User: How does this starting nanobody sit on its target, a nuclear transport factor 2 family protein from Loigolactobacillus?

Target: MEAELTLVKTMLNTILTHQELTRLDEFFHPAFIAVLNGENINRTRYIERLTDLKTSNADITDLKIRDLFWSEKGAVTAHYIALITPENGRIDQVDVLALWQFKAGKLIFVNEVAWPLSPVAADFAADRTFIHQYII

Starting nanobody: QVQLQESGGGLVQAGGSLRLSCAASGSSISAALVGWYRQAPGKQREFVAISFEGVIKYAGSVKGRFTISRDNAKNTVYLQMNSLEPEDTAVYYCNVETRSGNYWGQGTQVTVSA

The two are predicted to dock like this:
């Protein structure tokens, strides 16, 4: 319970907020897979999306954790708001709900849904795949 | 401590080529996140290229013209720059991120004349 909650909270800060991608192996199992807004993503594709965010002109400037729950089946549900600052200086807000699962003390699976809470500029707002790039 | 030394910059005519090198010392780059950034006068530093765990990404303005590579045996990162344009004129910085820190070179000037 405590270890899983701490792992998710520390991972969100280290990987998403601070983008210290060289530390991925501290958190993610080699067999990690994700479902992001219904799309199946293997570990390599997940790393590509993290790298895309790191090299974009948009930063995650804050994560506001609303809820972090452990289940007796050993999963963690995280609910948080990501504040994303694109190059144009606007602050976009993305609502994220994610179910994390563990194997051998590392993250093995996530099922995540994410939705924008703030107006999305028309220039990049037409595609749900684009929203995934902000959230991974 | 990781120290980075860039080289290979200079003056070149439009359409020409340059190869930048970044020699790292103090730690291996084999598991590192390595990249190139550039800064033109009066502008913010911008992303050029990155390589990490088999993932390679380029800025849209340089894709197809620039190639990032590394030689782990020489502990060196490269940027091959082809079909250079005047808009590529900038100071180019090598960046290496390891588990111990995020390190930057001093930069090398690239000037592309019309």
């Amino acid at each position: 319970m405590e270890a899983e909650l701490t792992l998710v909270k520390t991972m969100l800060n280290t990987i998403l907020t601070h983008q210290e991608l060289t530390r991925l192996d501290e958190f993610f199992h080699p067999a990690f897979i994700a479902v992001l807004n219904g799309e199946n993503i293997n570990r390599t594709r997940y790393i590509e999306r993290l790298t895309d965010l790191k090299t974009s002109n948009a930063d995650i400037t804050d994560l506001k954790i609303r809820d972090l729950f452990w289940s007796e089946k050993g999963a963690v549900t995280a609910h948080y708001i990501a504040l994303i600052t694109p190059e144009n200086g606007r602050i976009d807000q993305v609502d994220v709900l994610a179910l994390w699962q563990f194997k051998a003390g590392k993250l093995i699976f996530v099922n995540e849904v994410a939705w924008p809470l703030s107006p999305v500029a028309a220039d990049f707002a037409a595609d749900r795949t684009f929203i995934h790039q902000y959230i991974i | 401590q990781v120290q980075l030394q860039e080289s290979g910059g200079g003056l070149v005519q439009a359409g020409g080529s340059l190869r930048l090198s970044c020699a790292a010392s103090g730690s291996s780059i084999s598991a590192a996140l390595v990249g190139w950034y550039r800064q033109a006068p009066g502008k913010q530093r911008e992303f050029v290229a990155i390589s990490f765990e088999g993932v390679i990404k380029y800025a849209g303005s340089v894709k197809g013209r620039f190639t990032i590579s590394r030689d782990n045996a020489k502990n060196t990162v490269y940027l091959q720059m082809n079909s250079l344009e005047p808009e590529d004129t900038a100071v180019y910085y090598c960046n290496v991120e390891t588990r111990s820190g995020n390190y930057w070179g001093q930069g090398t000037q690239v000037t592309v004349s019309a």

Expert: Numbering runs sequentially along each chain, without an antibody scheme. The binder's CDR2 lies against target L21, T22, L24, I47, E48, T51 and T55. CDR1 touches target L21 and K54, and framework F47 meets target T55. Binder K57, E97 and R99 form salt bridges with target D52, K54 and E26, respectively, while binder E53 sits near the like-charged target D25. All structures and outcomes here are predictions, and experiments might disagree.

User: The first trial combines A31E and R99F. Binder A31 grazes target T22, while R99 rests on T22 and pairs with E26. What happens?

Expert: The pair is expected to hurt. E31 still grazes target T22, and F99 lies against target R23. Losing the salt bridge may be the cost, though neither change is isolated.

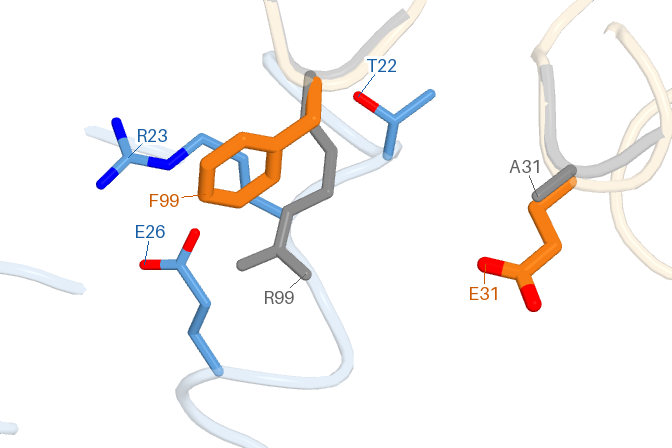
A31E and R99F near target T22, R23 and E26, with old side chains gray, new ones orange and target residues blue. In every panel, a dashed line is a polar contact in that particular model; a bond that most other predictions lack is treated as absent in the text.

User: What about R99K, replacing that same arginine?

Expert: This is expected to help, and it becomes the incumbent. K99 keeps target T22 but pairs with D25, and binder E53 no longer sits close to that aspartate. Lysine probably suits the local charges better.

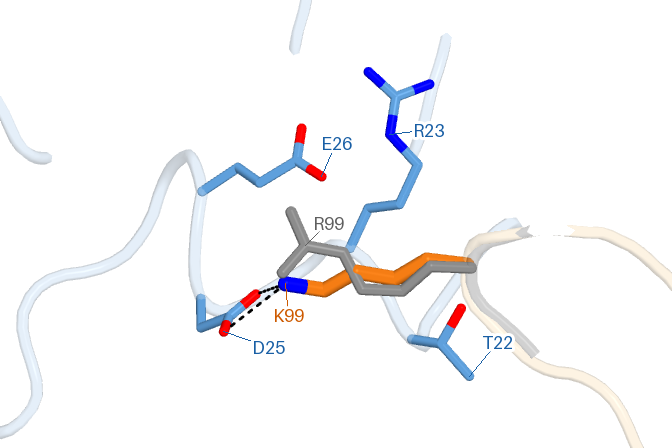
R99K with target T22, R23, D25 and E26.

User: Binder S28 has no consistent target contact. Does S28T matter?

Expert: It is expected to make little difference, so the incumbent stays. Threonine finds no lasting partner either.

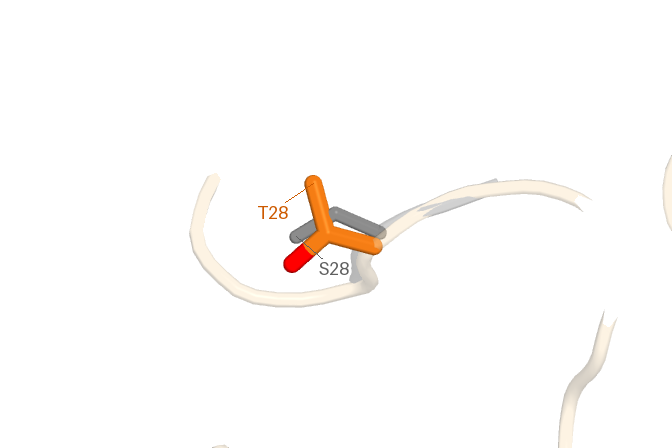
S28T, with no target residue near enough to draw.

User: Binder F52 nestles among target L21, T22, L24 and I47. How does F52D fare?

Expert: A much weaker binder is expected, with no reliable placement on the target. Aspartate probably fails because it puts a small, charged group in a largely hydrophobic patch.

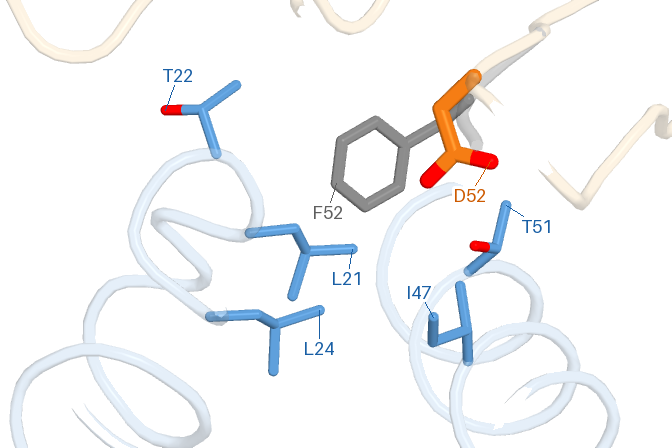
F52D overlaid on the incumbent's pose, with target L21, T22, L24, I47 and T51.

User: And L33Q, where the leucine touches target L21 and K54?

Expert: That is expected to hurt badly, and the binding arrangement becomes uncertain. A polar amide may be a poor partner for the target's leucine and its lysine's hydrocarbon stem.

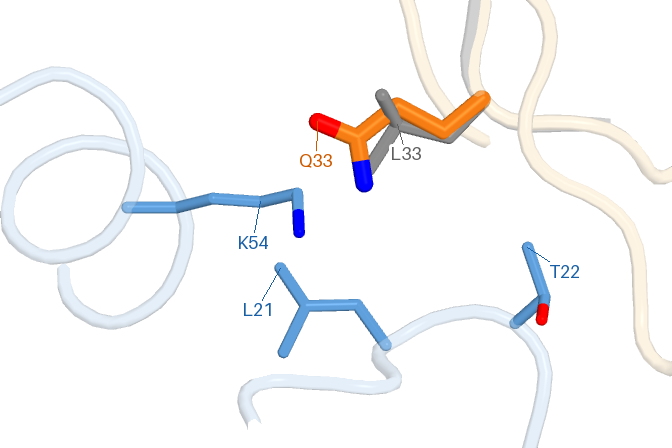
L33Q overlaid on the incumbent's pose, with target L21, T22 and K54.

User: Suppose F52L comes with T98P. Binder F52 covers that hydrophobic patch, and T98 makes a backbone hydrogen bond to target T22.

Expert: Expect a weaker binder. P98 preserves the hydrogen bond, but L52 reaches only target L21 and T22. Reduced coverage is a plausible cause, although proline could contribute.

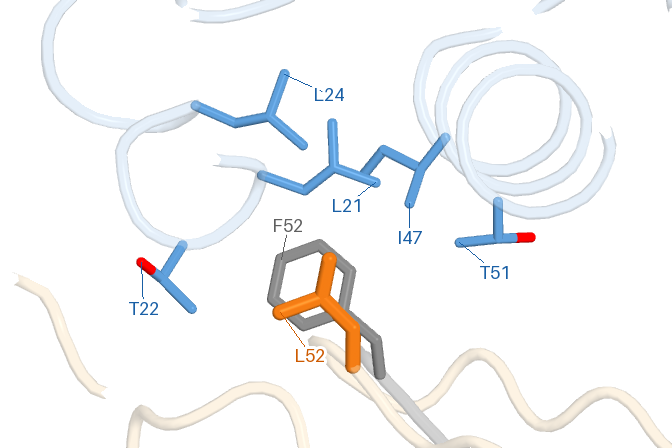
F52L with target L21, T22, L24, I47 and T51.

User: How about L33I with T98K? The old residues touch target L21 and K54, and hydrogen-bond to target T22, respectively.

Expert: Together they are expected to hurt. I33 trades target K54 for T22, and K98 only brushes T22. Binder K99 gains target R23 and a bridge to E26, apparently too little to offset the losses.

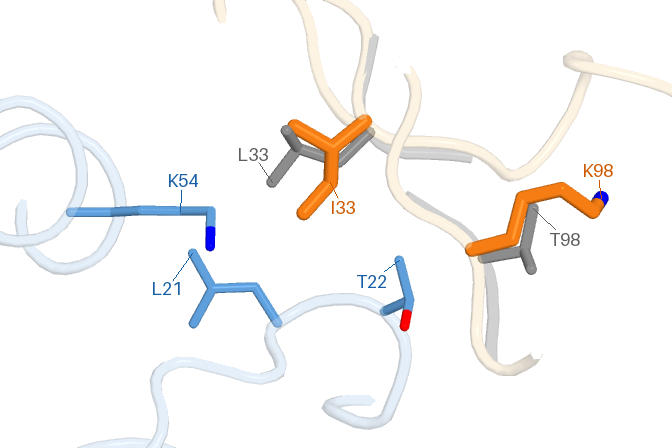
L33I and T98K with target L21, T22 and K54.

User: What if L33H and F52T replace both hydrophobic residues beside target L21?

Expert: The result is expected to be a far weaker binder. H33 meets target L21 and T22, T52 merely skims target T51, and binder K99 loses its bridge to target D25. Much of the hydrophobic contact disappears, which likely matters.

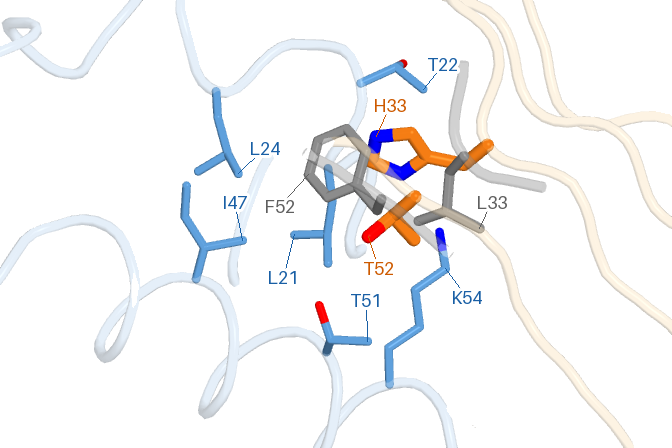
L33H and F52T with target L21, T22, L24, I47, T51 and K54.

User: Binder E97 pairs with target K54. What does E97G do?

Expert: It is expected to hurt severely, leaving no dependable pose. Glycine removes the charge partner and may also loosen CDR3.

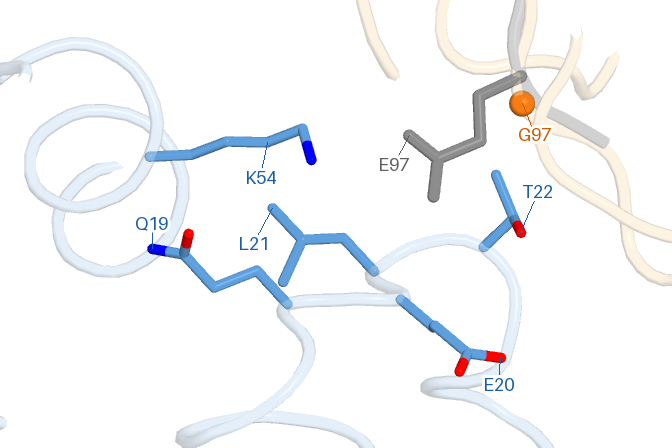
E97G with target Q19, E20, L21, T22 and K54.

User: Binder L33 also leans on target K54. What about L33E?

Expert: A far weaker binder is expected. E33 touches target K54 and forms a salt bridge with it, but loses L21. As with glutamine, the added polarity seems a poor exchange for leucine's hydrophobic surface.

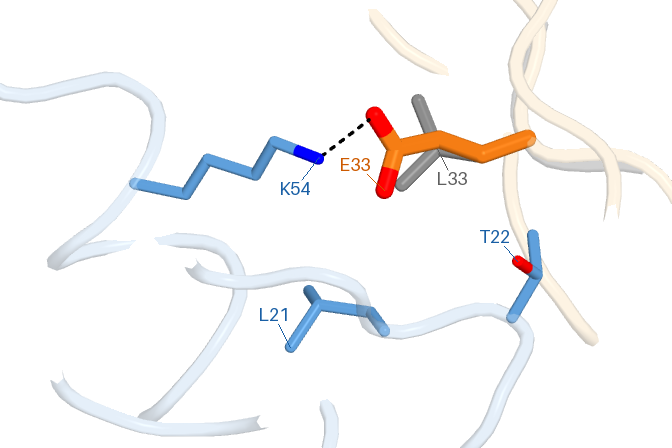
L33E with target L21, T22 and K54.

User: And E97I, at the glutamate bridging to target K54?

Expert: This is expected to hurt greatly, and no convincing complex emerges. Since glycine and isoleucine both fare badly, the missing negative charge is the likeliest shared cause.

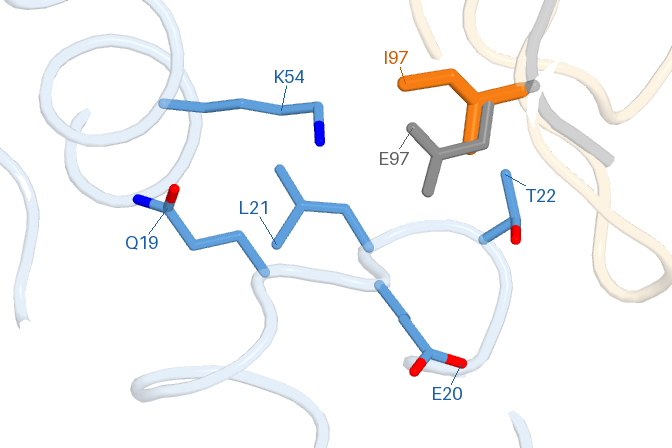
E97I overlaid on the incumbent's pose, with target Q19, E20, L21, T22 and K54.

User: In the incumbent, binder E53 pairs with target R43 and touches I47. How does E53V do?

Expert: It is expected to be a much weaker binder. Valine retains target I47 but cannot pair with R43, suggesting that the charge is valuable here.

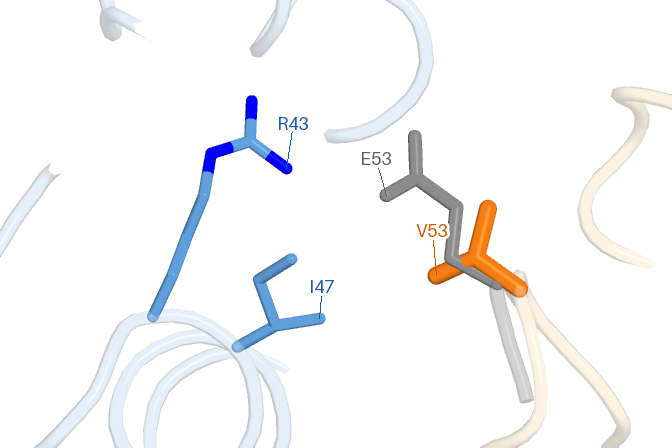
E53V with target R43 and I47.

User: Take A31P with L33Q. Binder A31 skims target T22, and L33 contacts target L21 and K54.

Expert: The combination is expected to hurt badly, with no trustworthy pose. L33Q does that alone, so proline's effect remains unclear.

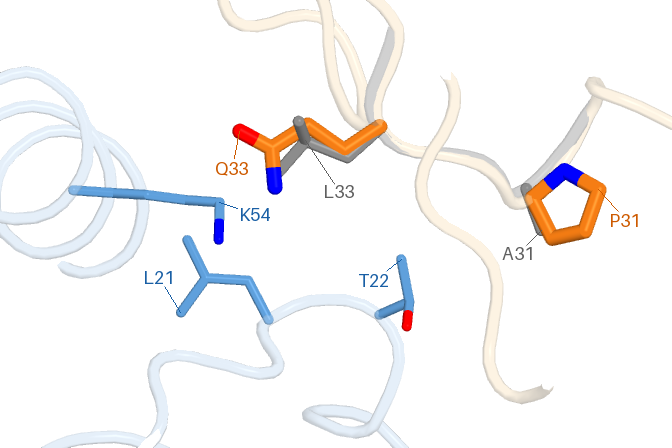
A31P and L33Q overlaid on the incumbent's pose, with target L21, T22 and K54.

User: What about I50Y with V55N? Binder I50 rests on target T51 and T55, and binder V55 on target I47, E48 and T51.

Expert: A stronger binder is expected, and both changes join K99 in the incumbent. Y50 keeps both threonines and hydrogen-bonds to target D52. N55 touches target E48 and hydrogen-bonds to the backbone of target T44. Binder L33 shifts from target L21 to T51, while binder F52 gains target T51 and binder K57 gains target E48. Polar groups seem to suit this helix, but the credit cannot be divided.

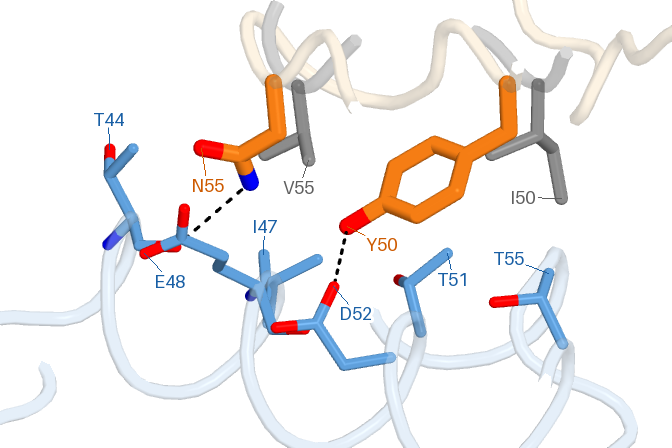
I50Y and V55N with target T44, I47, E48, T51, D52 and T55.

User: Now F52L with N55S? Binder F52 spans target L21, T22, L24, I47 and T51, while N55 engages target T44 and E48.

Expert: These are expected to hurt heavily, and the placement becomes unreliable. Both side chains shrink, perhaps sacrificing hydrophobic coverage and a hydrogen bond together.

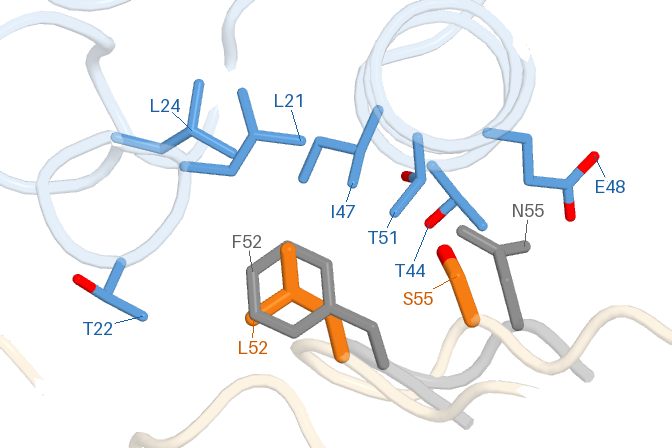
F52L and N55S with target L21, T22, L24, T44, I47, E48 and T51.

User: Binder K57 bridges to target E48 and D52, and K99 touches target T22 and pairs with D25. What follows from K57H with K99T?

Expert: Expect a much weaker binder. H57 hardly reaches target D52. T99 stays against target T22 and adds a backbone hydrogen bond, but both lysines' bridges vanish and binder E53 again approaches target D25. The lost charge pairing probably dominates.

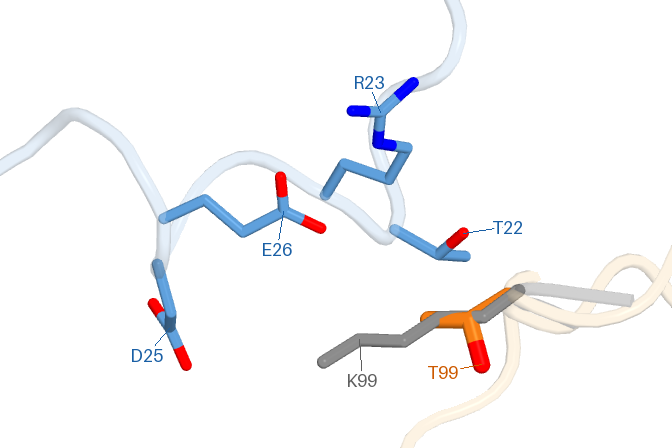
K99T with target T22, R23, D25 and E26.

User: And L33H with N55Y? Binder L33 now touches target T51 and K54, and N55 still engages target T44 and E48.

Expert: The pair is expected to hurt sharply, with no well-defined pose. Histidine may disturb the packing, or tyrosine may crowd the helix, but the contacts cannot settle it.

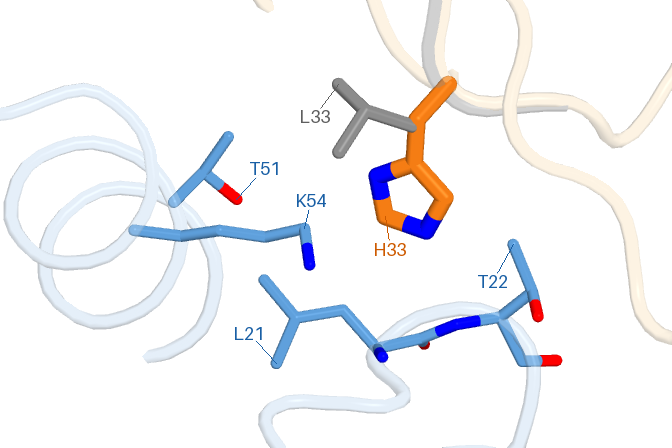
L33H overlaid on the incumbent's pose, with target L21, T22, T51 and K54.

User: What about A31G, at the alanine brushing target T22?

Expert: Binding is expected to stay about the same, so the change is not kept. G31 still brushes target T22, suggesting that the methyl adds little. Binder K57 stops packing against target E48, without evident cost.

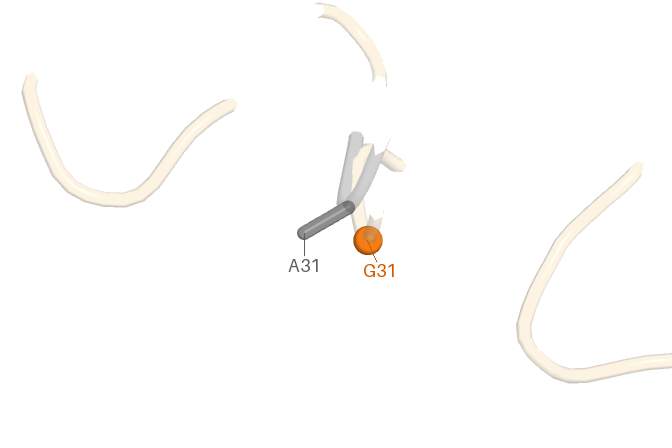
A31G, with no target residue near enough to draw.

User: Which design comes out best overall?

Expert: The incumbent carrying I50Y, V55N and R99K is expected to be a far stronger binder than the start, and its interface is confidently predicted.

Final nanobody: QVQLQESGGGLVQAGGSLRLSCAASGSSISAALVGWYRQAPGKQREFVAYSFEGNIKYAGSVKGRFTISRDNAKNTVYLQMNSLEPEDTAVYYCNVETKSGNYWGQGTQVTVSA

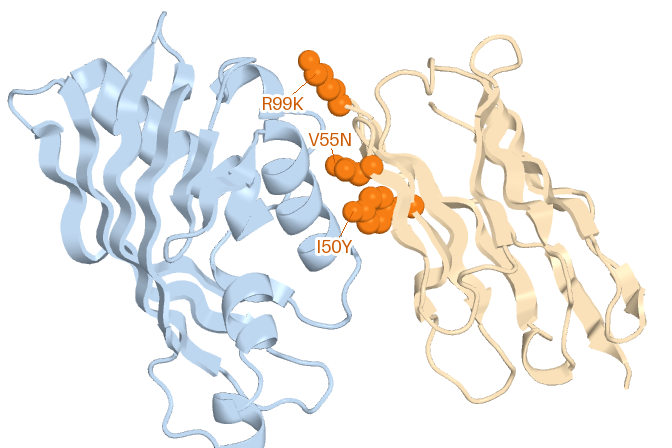
The final complex, with the target pale blue, the binder pale orange and changed side chains as orange spheres.

User: What does this target want from a binder?

Expert: The predictions favor a hydrophobic center surrounded by matched polar groups. Binder F52 supplies a broad ring over target L21, T22, L24, I47 and T51, and binder L33 packs against target T51 and K54. Binder F47 covers target T55. Binder Y50 and N55, favored as a pair, hydrogen-bond to target D52 and the T44 backbone.

For charges, they favor binder E97 opposite target K54, and lysines at binder positions 57 and 99 opposite target E48, D52 and D25. Glutamate also beats valine at binder position 53, although its bridge to target R43 is not evident in the final interface.

Binder positions 28 and 31 tolerate the small changes tried alone. The predictions argue against shrinking binder F52, putting polar residues at binder position 33, even for a new salt bridge, or stripping away the paired charges.